# Mutations in an antibody Fv modeled against an ascorbate-specific phosphotransferase IIB component

The methionine at the target's N-terminus lay between the two antibody chains in the starting model, touched by side chains from both. The target was the ascorbate-specific phosphotransferase enzyme IIB component from Bacillota, possibly a single domain of that protein. All structures were computed, and every binding outcome was a prediction from a modeled interface, not a measurement.

Target sequence: MANKRLTVLTVCGAGVGSSLMVKMNAEDILSKLGIKAKIINSDVTSAKGNTADILVTTMDIYKLIKDINVKQVVILDNPVSAKELEEKLIPAYEKALC

Starting Fv: VH: QVQLVQSGAEVKKPGESVKVSCKASGYTFTDDNMHWVRQAPGQGLEWMGWINPKKGYTQYNEKFKGRVTITADKSTSTAYMELSSLRSEDTAVYYCARVEDDDDYWGQGTTVTVSS VL: DIQMTQSPSSLSASVGDRVTITCKASQNVVKFLAWYQQKPGKAPKLLISSASTLASGVPSRFSGSGSGTDFTLTISSLQPEDFATYFCQQDRRYLITFGQGTKVEIK

Predicted structure:
């Protein structure tokens, strides 16, 4: 019942739409599991200005921000796949809580 | 400031249903999950389920799946728990609860008595 | 389902005693373990979340430890207001299960 609320930062692709889509999917996945999280989306140029526990991104974007200070990194091959996001985000979220 | 106010005590017969309400105030109702927990006389705590009021998602304790329905009305900031096919062992105090990572708020409890 | 077993079921202690309550999970719950206090006729109150994090306003005489399957709640110096029943609770992977409770009586 009493879970710590973590911050998830989504930075996927050059377009704002991909990062927003990943945010929406992450909100849906985590809320279906009863997990309360703060989820923010960003472009690559603003990413390091955010404070977050978990970064959700793609490999090509991660190479540009690899020194970002987060507890966990989730690399998506297909940023619009809710299935891939669920499979990778949930274990990362559990690990970040530890 | 944060308050959870539950509906009054209920006396029911076996086979009937009961619907308990939990009206929230002092926070944004859609920001947090609402849990339902019951306690039979002299017994421990038993989690029944939760609802996400923003999206309507629910999760139930498997023991109660098929008999319990948890709903939320965003317009009145009220959560509901309905338990059907009541039996004498459903006699308990029923609580709603909102729990953050370092803070918790509980309703006052609703006594449901199931007897013939 | 994950079963939570508390020990002891009840205990009696004097004011100032160190009290230890254990909670064992049937499966690994990592650190997704909370402790609640309940006084007669009252709703439960959160004491500890994530195995060891004190909830807001909880006195520092309460502490929690453990991970995996074995967890401990400790009251370093029992006070008269600590007469209550204590419950552990796990919430790993969408399921919530309470332990059966430990009643602490003050002599």
């Amino acid at each position: 019942m009493a879970n710590k609320r973590l911050t998830v930062l989504t930075v996927c692709g050059a377009g704002v739409g991909s990062s927003l889509m990943v945010k929406m999917n992450a909100e849906d996945i985590l809320s279906k599991l009863g997990i309360k999280a703060k989820i923010i989306n960003s472009d690559v140029t603003s990413a390091k200005g955010n404070t977050a526990d978990i970064l959700v991104t793609t490999m090509d974007i991660y190479k540009l921000i690899k020194d970002i200070n987060v507890k966990q990194v989730v690399i998506l091959d297909n940023p619009v796949s809710a299935k891939e996001l669920e499979e990778k985000l949930i274990p990362a979220y559990e690990k970040a809580l530890c | 400031q944060v308050q959870l106010v539950q509906s009054g005590a209920e006396v029911k017969k076996p086979g009937e249903s009961v619907k308990v309400s939990c009206k929230a105030s002092g926070y944004t109702f859609t920001d947090d999950n609402m849990h339902w927990v019951r306690q039979a006389p002299g017994q421990g705590l038993e989690w029944m389920g939760w609802i996400n009021p923003k999206k309507g998602y629910t999760q139930y304790n498997e023991k109660f799946k098929g008999r319990v329905t948890i709903t939320a009305d965003k317009s009145t900031s009220t959560a509901y728990m309905e338990l059907s096919s009541l039996r004498s062992e459903d006699t308990a105090v029923y609580y709603c609860a909102r729990v953050e990572d370092d803070d918790d708020y509980w309703g006052q409890g609703t006594t449901v008595t199931v007897s013939s | 389902d994950i079963q939570m077993t508390q020990s002891p079921s009840s205990l009696s202690a004097s004011v100032g005693d160190r009290v230890t309550i254990t909670c064992k999970a049937s499966q690994n719950v990592v650190k997704f373990l909370a402790w609640y206090q309940q006084k007669p006729g009252k709703a439960p109150k959160l004491l500890i979340s994530s195995a060891s994090t004190l909830a807001s306003g909880v006195p520092s005489r309460f502490s929690g430890s453990g991970s995996g399957t074995d967890f401990t709640l400790t009251i370093s110096s029992l006070q008269p207001e600590d007469f209550a029943t204590y419950f552990c609770q796990q919430d790993r992977r969408y399921l919530i299960t309470f332990g059966q409770g430990t009643k602490v009586e003050i002599k």

Residues were numbered sequentially along each chain, not by an antibody convention. Besides target Met1 and its neighbors, the site included the helix bearing Asp28, Ser31 and Lys32, the loop bearing Lys36, and the C-terminal region around Glu94. Each variant was made from and compared with the incumbent, the best design up to that point.

## Light-chain Gln89 to Met

The light-chain Gln89 to Met variant and the incumbent were predicted to bind about the same. In CDR-L3, glutamine had packed against target Met1, whereas methionine made no stable contact, suggesting that this contact contributed little. The mutation was not kept.

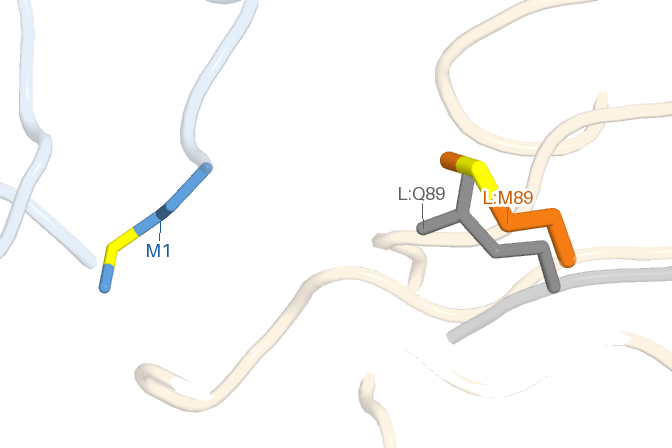
Light-chain Gln89 to Met beside target Met1, with the old side chain gray, the new one orange and target residues blue. In every panel, a dashed line is a polar contact in that particular model; some don't hold up in repeat predictions, and the text doesn't count them.

## Heavy-chain Tyr57 to Asn

As a result of heavy-chain Tyr57 to Asn, much predicted affinity was lost. This CDR-H2 tyrosine had hydrogen-bonded to target Asp28 and lain against Asp28, Ser31 and Lys32. The variant could not be placed reliably on the target and was rejected. Asparagine probably lacked the reach and surface to replace the ring.

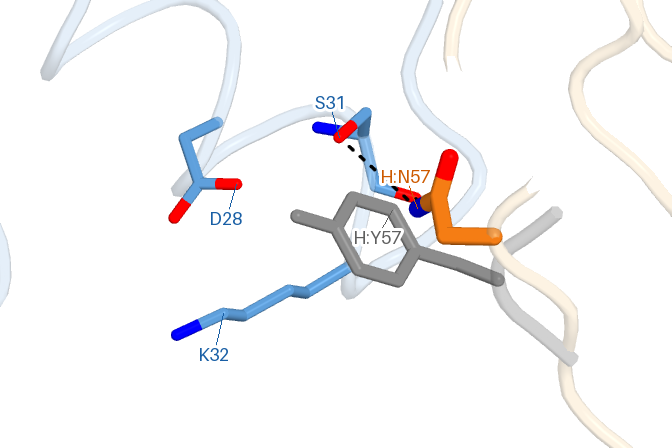
Heavy-chain Tyr57 to Asn, with target Asp28, Ser31 and Lys32.

## Heavy-chain Tyr57 to Trp

With heavy-chain Tyr57 changed to Trp, the Fv became a much weaker predicted binder. Again no dependable pose emerged, and tyrosine stayed. Aromatic character alone appeared insufficient, perhaps because tryptophan is wider and lacks the hydroxyl that could reach target Asp28.

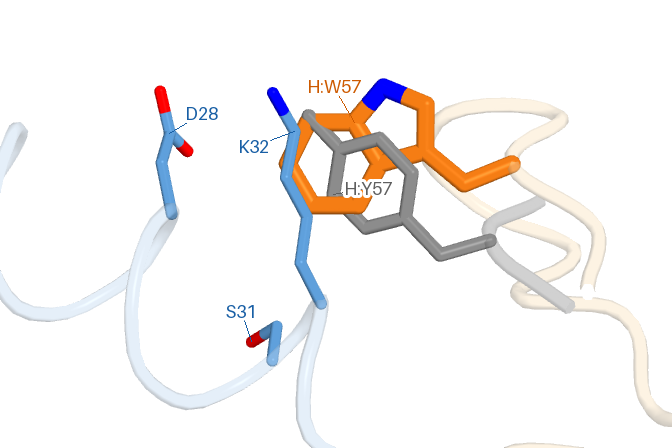
Heavy-chain Tyr57 to Trp, with target Asp28, Ser31 and Lys32.

## Heavy-chain Asp32 to Tyr

As for heavy-chain Asp32 to Tyr, the Fv was predicted to bind better, and this variant became the incumbent. A salt bridge from CDR-H1 to target Lys36 gave way to glancing contact with Arg5 and Lys36.

Elsewhere, the heavy-chain Asp31 backbone gained a hydrogen bond to target Arg5, heavy-chain Asn33 packed against Lys36, and light-chain Asp91 against Met1. Heavy-chain Trp50 lost contact with target Lys32, and heavy-chain Val99 its backbone bond to Lys36. The benefit may have come from this resettling of the interface.

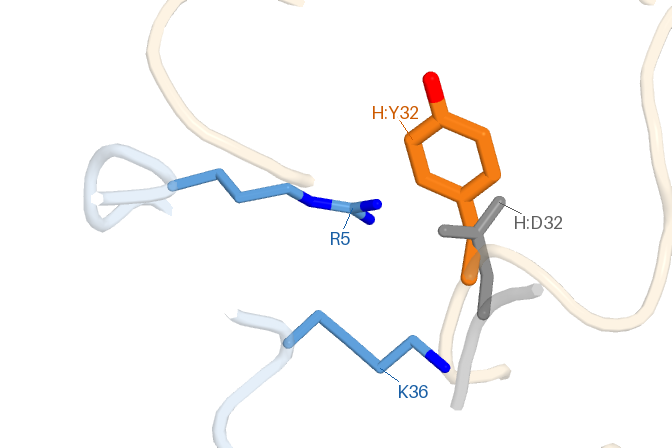
Heavy-chain Asp32 to Tyr, with target Arg5 and Lys36.

## Heavy-chain Tyr32 to Gly

Versus the incumbent, heavy-chain Tyr32 to Gly was predicted to bind far worse. Although tyrosine had only grazed target Arg5 and Lys36, the glycine variant had no reliable pose and was discarded. Removing the side chain may have left the loop too flexible or unsupported.

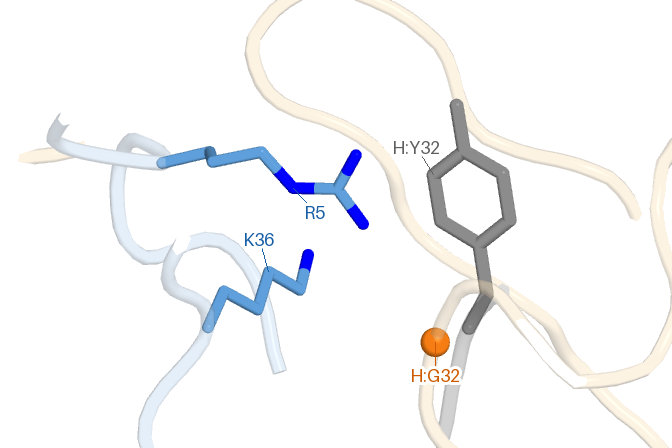
Heavy-chain Tyr32 to Gly, with target Arg5 and Lys36.

## Heavy-chain Tyr57 to Gln and Asp101 to Trp

Heavy-chain Tyr57 to Gln with Asp101 to Trp produced looser predicted binding than the incumbent. Glutamine hydrogen-bonded to target Ser31 and packed against Ser31 and Lys32, but missed Asp28. In CDR-H3, tryptophan rested on target Asn3 and Lys4, which aspartate had only brushed. Salt bridges from heavy-chain Lys54 and Lys55 to target Glu27 and Asp28 disappeared. A weakened hold on the helix was a plausible cause, but the mutations were not separated, and neither was kept.

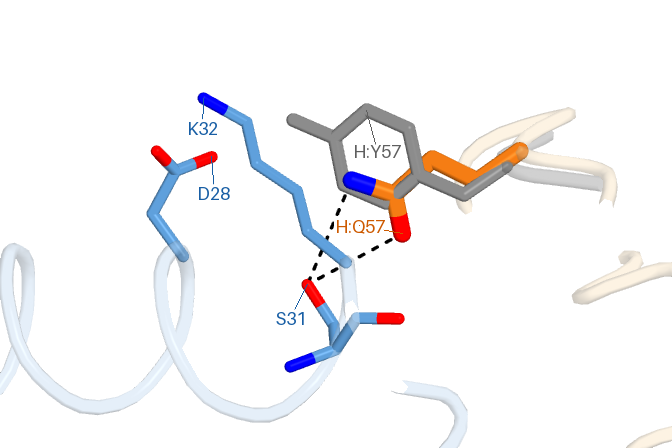
Heavy-chain Tyr57 to Gln, with target Asp28, Ser31 and Lys32.

## Light-chain Val30 to Thr

The light-chain Val30 to Thr variant roughly matched the incumbent in predicted binding. These similarly shaped side chains both made marginal contact from CDR-L1 with target Cys98, so added polarity seemed to matter little. Valine remained.

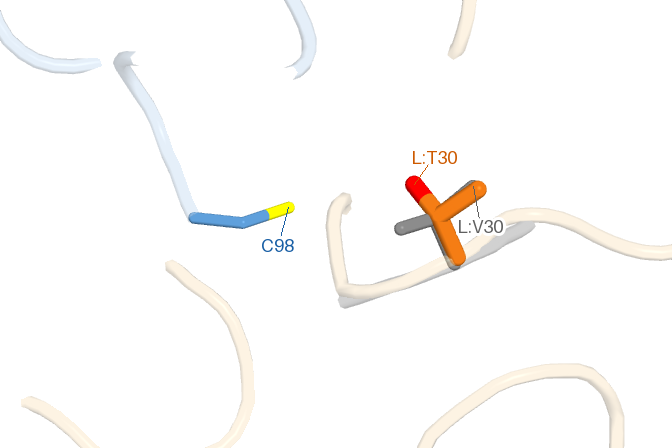
Light-chain Val30 to Thr, with target Cys98.

## Light-chain Asp91 to Asn

With light-chain Asp91 to Asn, predicted affinity was gained, and the mutation was carried forward. Aspartate in CDR-L3 had hydrogen-bonded to the backbone of target Met1 and Ala2 and packed against Met1. Asparagine kept only the Met1 hydrogen bond, so the contacts did not explain the gain. A neutral amide may have been cheaper to bury between the chains than a carboxylate.

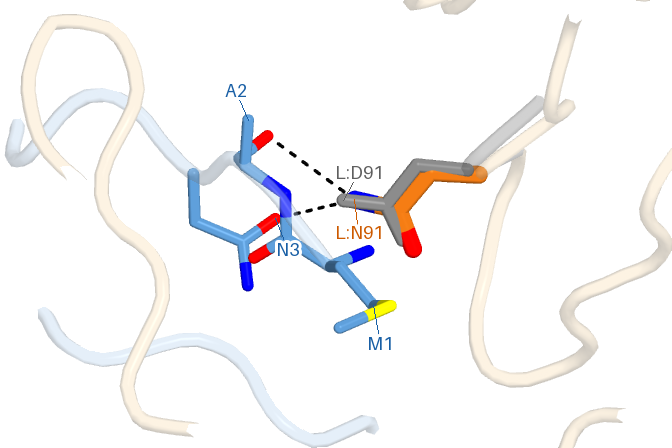
Light-chain Asp91 to Asn, with target Met1, Ala2 and Asn3.

## Light-chain Arg93 to His

Swapping light-chain Arg93 to His left predicted binding much like the incumbent's. The arginine's salt bridge to target Glu94 vanished, and histidine found no lasting contact. The bridge may have been redundant, since neighboring light-chain Arg92 also paired with that glutamate. Arginine was retained.

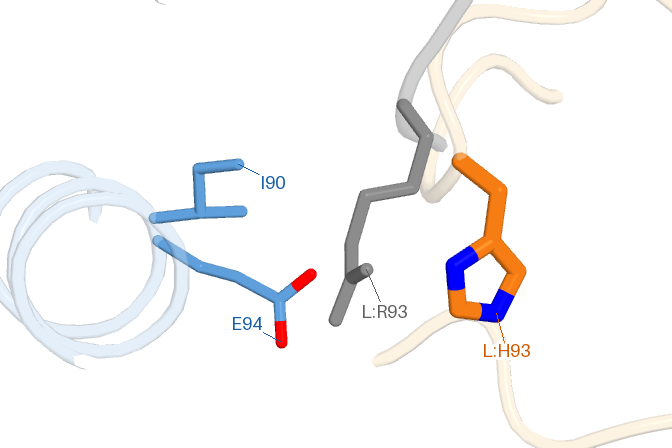
Light-chain Arg93 to His, with target Ile90 and Glu94.

## Heavy-chain Asp31 to Trp

As for heavy-chain Asp31 to Trp, the Fv was predicted to bind worse, and the mutation was dropped. The backbone hydrogen bond to target Arg5 persisted, but the large ring added no contact, and heavy-chain framework Trp106 lost its packing on target Met1. Removing an acid near a basic target surface may also have been costly.

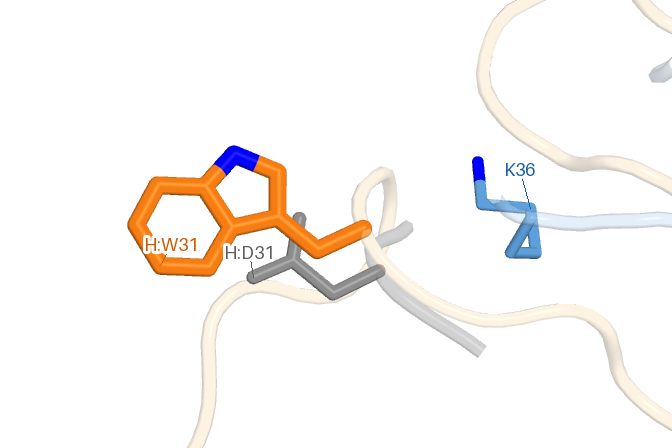
Heavy-chain Asp31 to Trp, with target Lys36.

## Heavy-chain Glu100 to Tyr

Versus the incumbent, heavy-chain Glu100 to Tyr was predicted to bind far worse and was rejected. This CDR-H3 glutamate had formed a salt bridge with target Arg5. Tyrosine instead packed against Lys4, Arg5 and Lys36 and hydrogen-bonded to the Lys36 backbone. Among these basic residues, broader contact apparently could not replace a complementary charge.

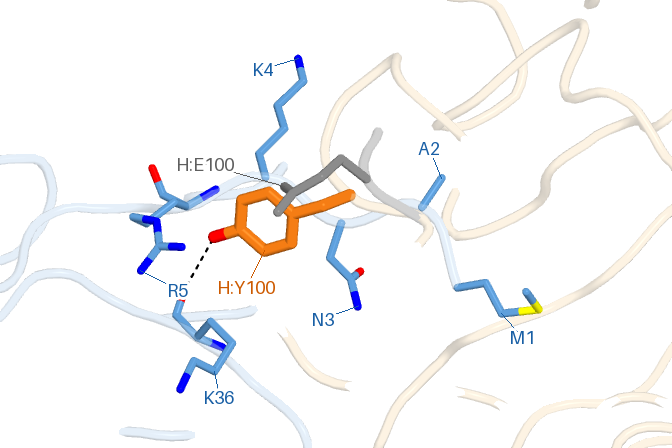
Heavy-chain Glu100 to Tyr, with target Met1 through Arg5 and Lys36.

## Heavy-chain Asn52 to Asp

Heavy-chain Asn52 to Asp produced tighter predicted binding and gave a new incumbent. Asparagine in CDR-H2 had made only faint contact with target Ser31 and Lys36. Aspartate hydrogen-bonded to Ser31, packed against Lys36 and formed a salt bridge with it. Because the two side chains are nearly the same shape, the gain probably came from charge, which gave Lys36 an acidic partner again.

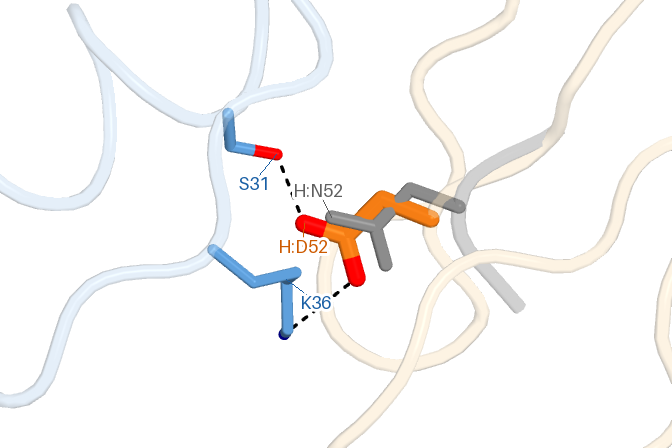
Heavy-chain Asn52 to Asp, with target Ser31 and Lys36.

## Heavy-chain Tyr32 to Phe and Tyr57 to Leu

The variant combining heavy-chain Tyr32 to Phe and Tyr57 to Leu was predicted to bind far more weakly than the incumbent. Phenylalanine packed against target Arg5, as tyrosine did by this stage. Leucine kept contact with Ser31 and Lys32 but lost Asp28. Heavy-chain Asp52, Lys54 and Val99 also lost bonds to target Ser31, Glu27 and Ala2, respectively. Leucine was the likelier cause, although it was not tested alone. Both tyrosines stayed.

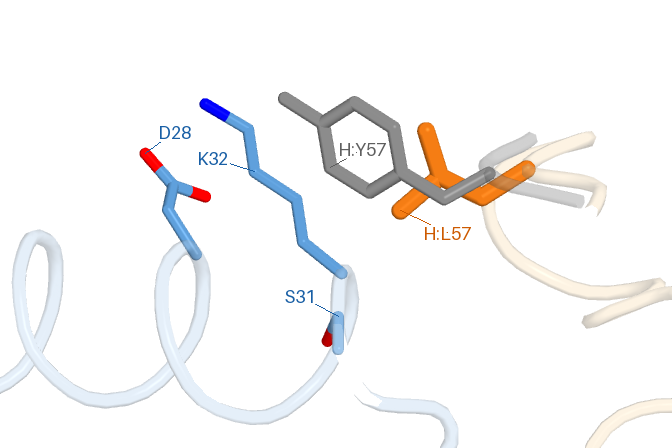
Heavy-chain Tyr57 to Leu, with target Asp28, Ser31 and Lys32.

## Heavy-chain Lys55 to Val and Glu100 to His

As a result of heavy-chain Lys55 to Val with Glu100 to His, predicted affinity fell sharply. Lysine had lain along target Glu27, Asp28 and Ser31 and paired with Asp28, whereas valine just reached Ser31. Histidine packed against target Lys4 and Arg5 and bonded to the Asn3 backbone, but the Arg5 salt bridge was gone. Either lost charge pair could have contributed, and both mutations were discarded.

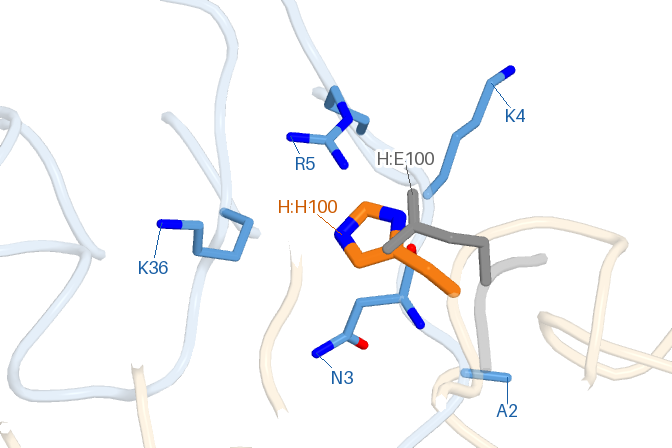
Heavy-chain Glu100 to His, with target Ala2 through Arg5 and Lys36.

## Heavy-chain Val99 to Glu and light-chain Asn91 to Gln

Swapping heavy-chain Val99 to Glu and light-chain Asn91 to Gln gave a weaker predicted binder. Valine had packed against target Met1 and Ala2, with a backbone hydrogen bond to Ala2, while glutamate touched only Asn3. Glutamine packed against Met1 but lost the bonds that asparagine by then made to Met1 and Asn3. New contacts with Met1 formed elsewhere, but heavy-chain Glu100 lost its bridge to target Arg5. Together, the longer side chains may have displaced the target's N-terminus, and neither was kept.

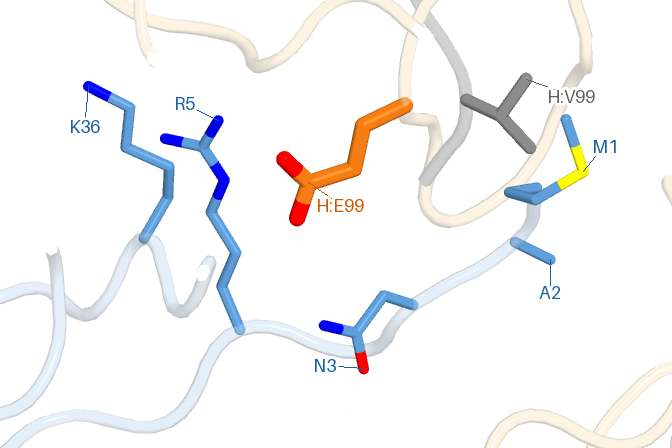
Heavy-chain Val99 to Glu, with target Met1, Ala2, Asn3, Arg5 and Lys36.

## Heavy-chain Thr30 to Asn and Asp52 to Asn

As for heavy-chain Thr30 to Asn with Asp52 to Asn, the Fv was predicted to bind far worse, and the pair was rejected. Position 30 lost its backbone hydrogen bond to target Lys36, and position 52 its bonds to Ser31 and Lys36. Reversing the earlier gain at position 52 probably explained part of the decline, while the share of position 30 remained unknown.

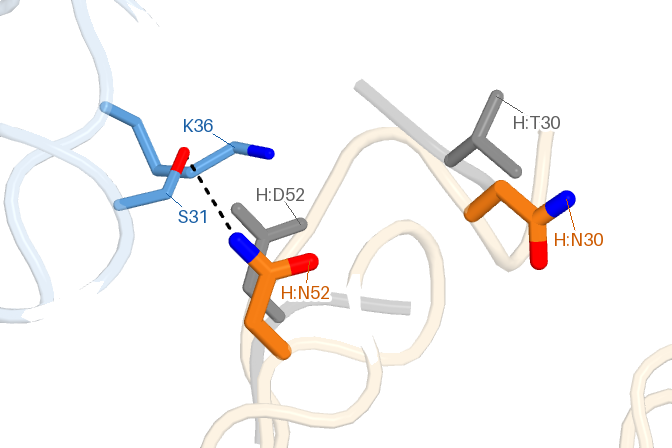
Heavy-chain Asp52 to Asn and Thr30 to Asn, with target Ser31 and Lys36.

## Heavy-chain Tyr57 to Trp with Asp52 present

Versus the updated incumbent, heavy-chain Tyr57 to Trp was again predicted to bind far worse and was not kept. This time a pose emerged, with tryptophan against target Ser31 and Lys32 but not Asp28. Heavy-chain Lys55 replaced Lys54 as the partner of target Glu27. Like glutamine and leucine, tryptophan missed Asp28, supporting the inference that this contact mattered.

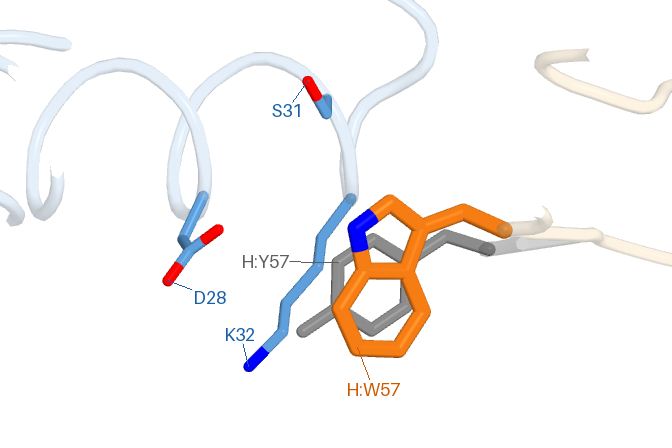
Heavy-chain Tyr57 to Trp, with target Asp28, Ser31 and Lys32.

## Light-chain Lys31 to Ile and Tyr94 to Arg

Light-chain Lys31 to Ile with Tyr94 to Arg produced tighter predicted binding, and both were carried forward. Isoleucine in CDR-L1 packed against target Cys98, where lysine had made no consistent contact. Arginine in CDR-L3 rested on target Leu33, as tyrosine had. Heavy-chain Asp101 gained a backbone bond to target Asn3, while light-chain Ser49 lost contact with Ala2. The new nonpolar contact may have helped, but neither mutation could be credited alone.

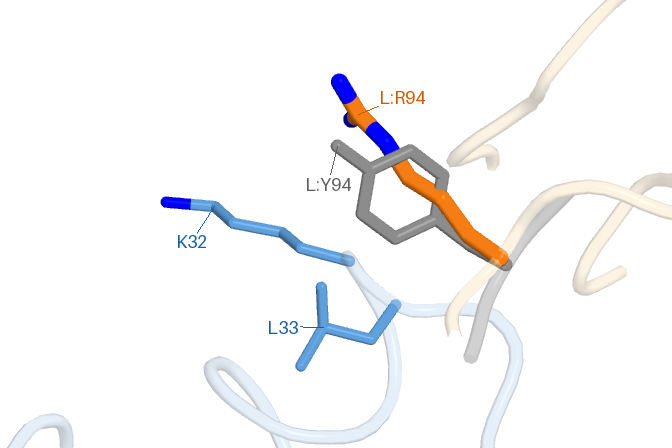
Light-chain Tyr94 to Arg, with target Lys32 and Leu33.

## The resulting design

The best design carried heavy-chain Asp32 to Tyr and Asn52 to Asp, and light-chain Lys31 to Ile, Asp91 to Asn and Tyr94 to Arg. It had a confidently modeled interface and was predicted to bind far better than the starting Fv.

Final Fv: VH: QVQLVQSGAEVKKPGESVKVSCKASGYTFTDYNMHWVRQAPGQGLEWMGWIDPKKGYTQYNEKFKGRVTITADKSTSTAYMELSSLRSEDTAVYYCARVEDDDDYWGQGTTVTVSS VL: DIQMTQSPSSLSASVGDRVTITCKASQNVVIFLAWYQQKPGKAPKLLISSASTLASGVPSRFSGSGSGTDFTLTISSLQPEDFATYFCQQNRRRLITFGQGTKVEIK

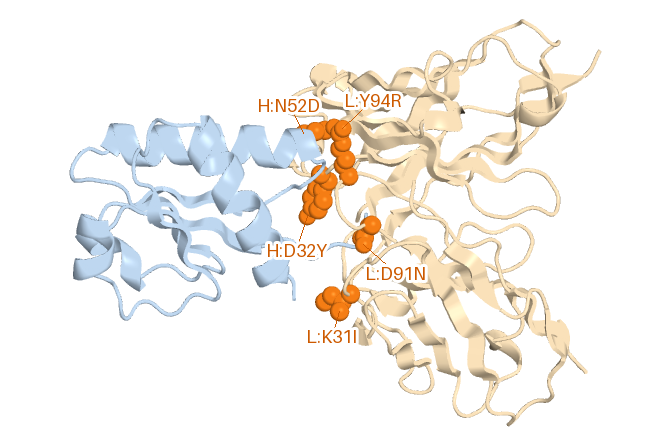
The final complex, with the target pale blue, the Fv pale orange and side chains differing from the start as orange spheres.

## What the predictions favored

Along the target helix, the predictions favored heavy-chain Tyr57, which both covered Ser31 and Lys32 and bonded to Asp28. Heavy-chain Lys54 and Lys55 complemented the acids there. Facing target Arg5 and Lys36, they favored acids at heavy-chain positions 100 and 52, with tyrosine at position 32.

Around target Met1, the preferred arrangement combined compact, nonpolar heavy-chain Val99 with neutral, hydrogen-bonding light-chain Asn91, while heavy-chain His35 and Trp106 and light-chain Ile96 completed the pocket. Light-chain Ile31 and Arg94, against target Cys98 and Leu33, were supported only as a pair. Light-chain positions 30, 89 and 93 each tolerated the one mutation tried.

The predictions argued against replacing heavy-chain Tyr57, placing glycine at heavy-chain position 32, or lengthening both heavy-chain Val99 and light-chain Asn91. They also disfavored trading heavy-chain Asp31 or Glu100 for an aromatic ring, even when the ring touched more of the target.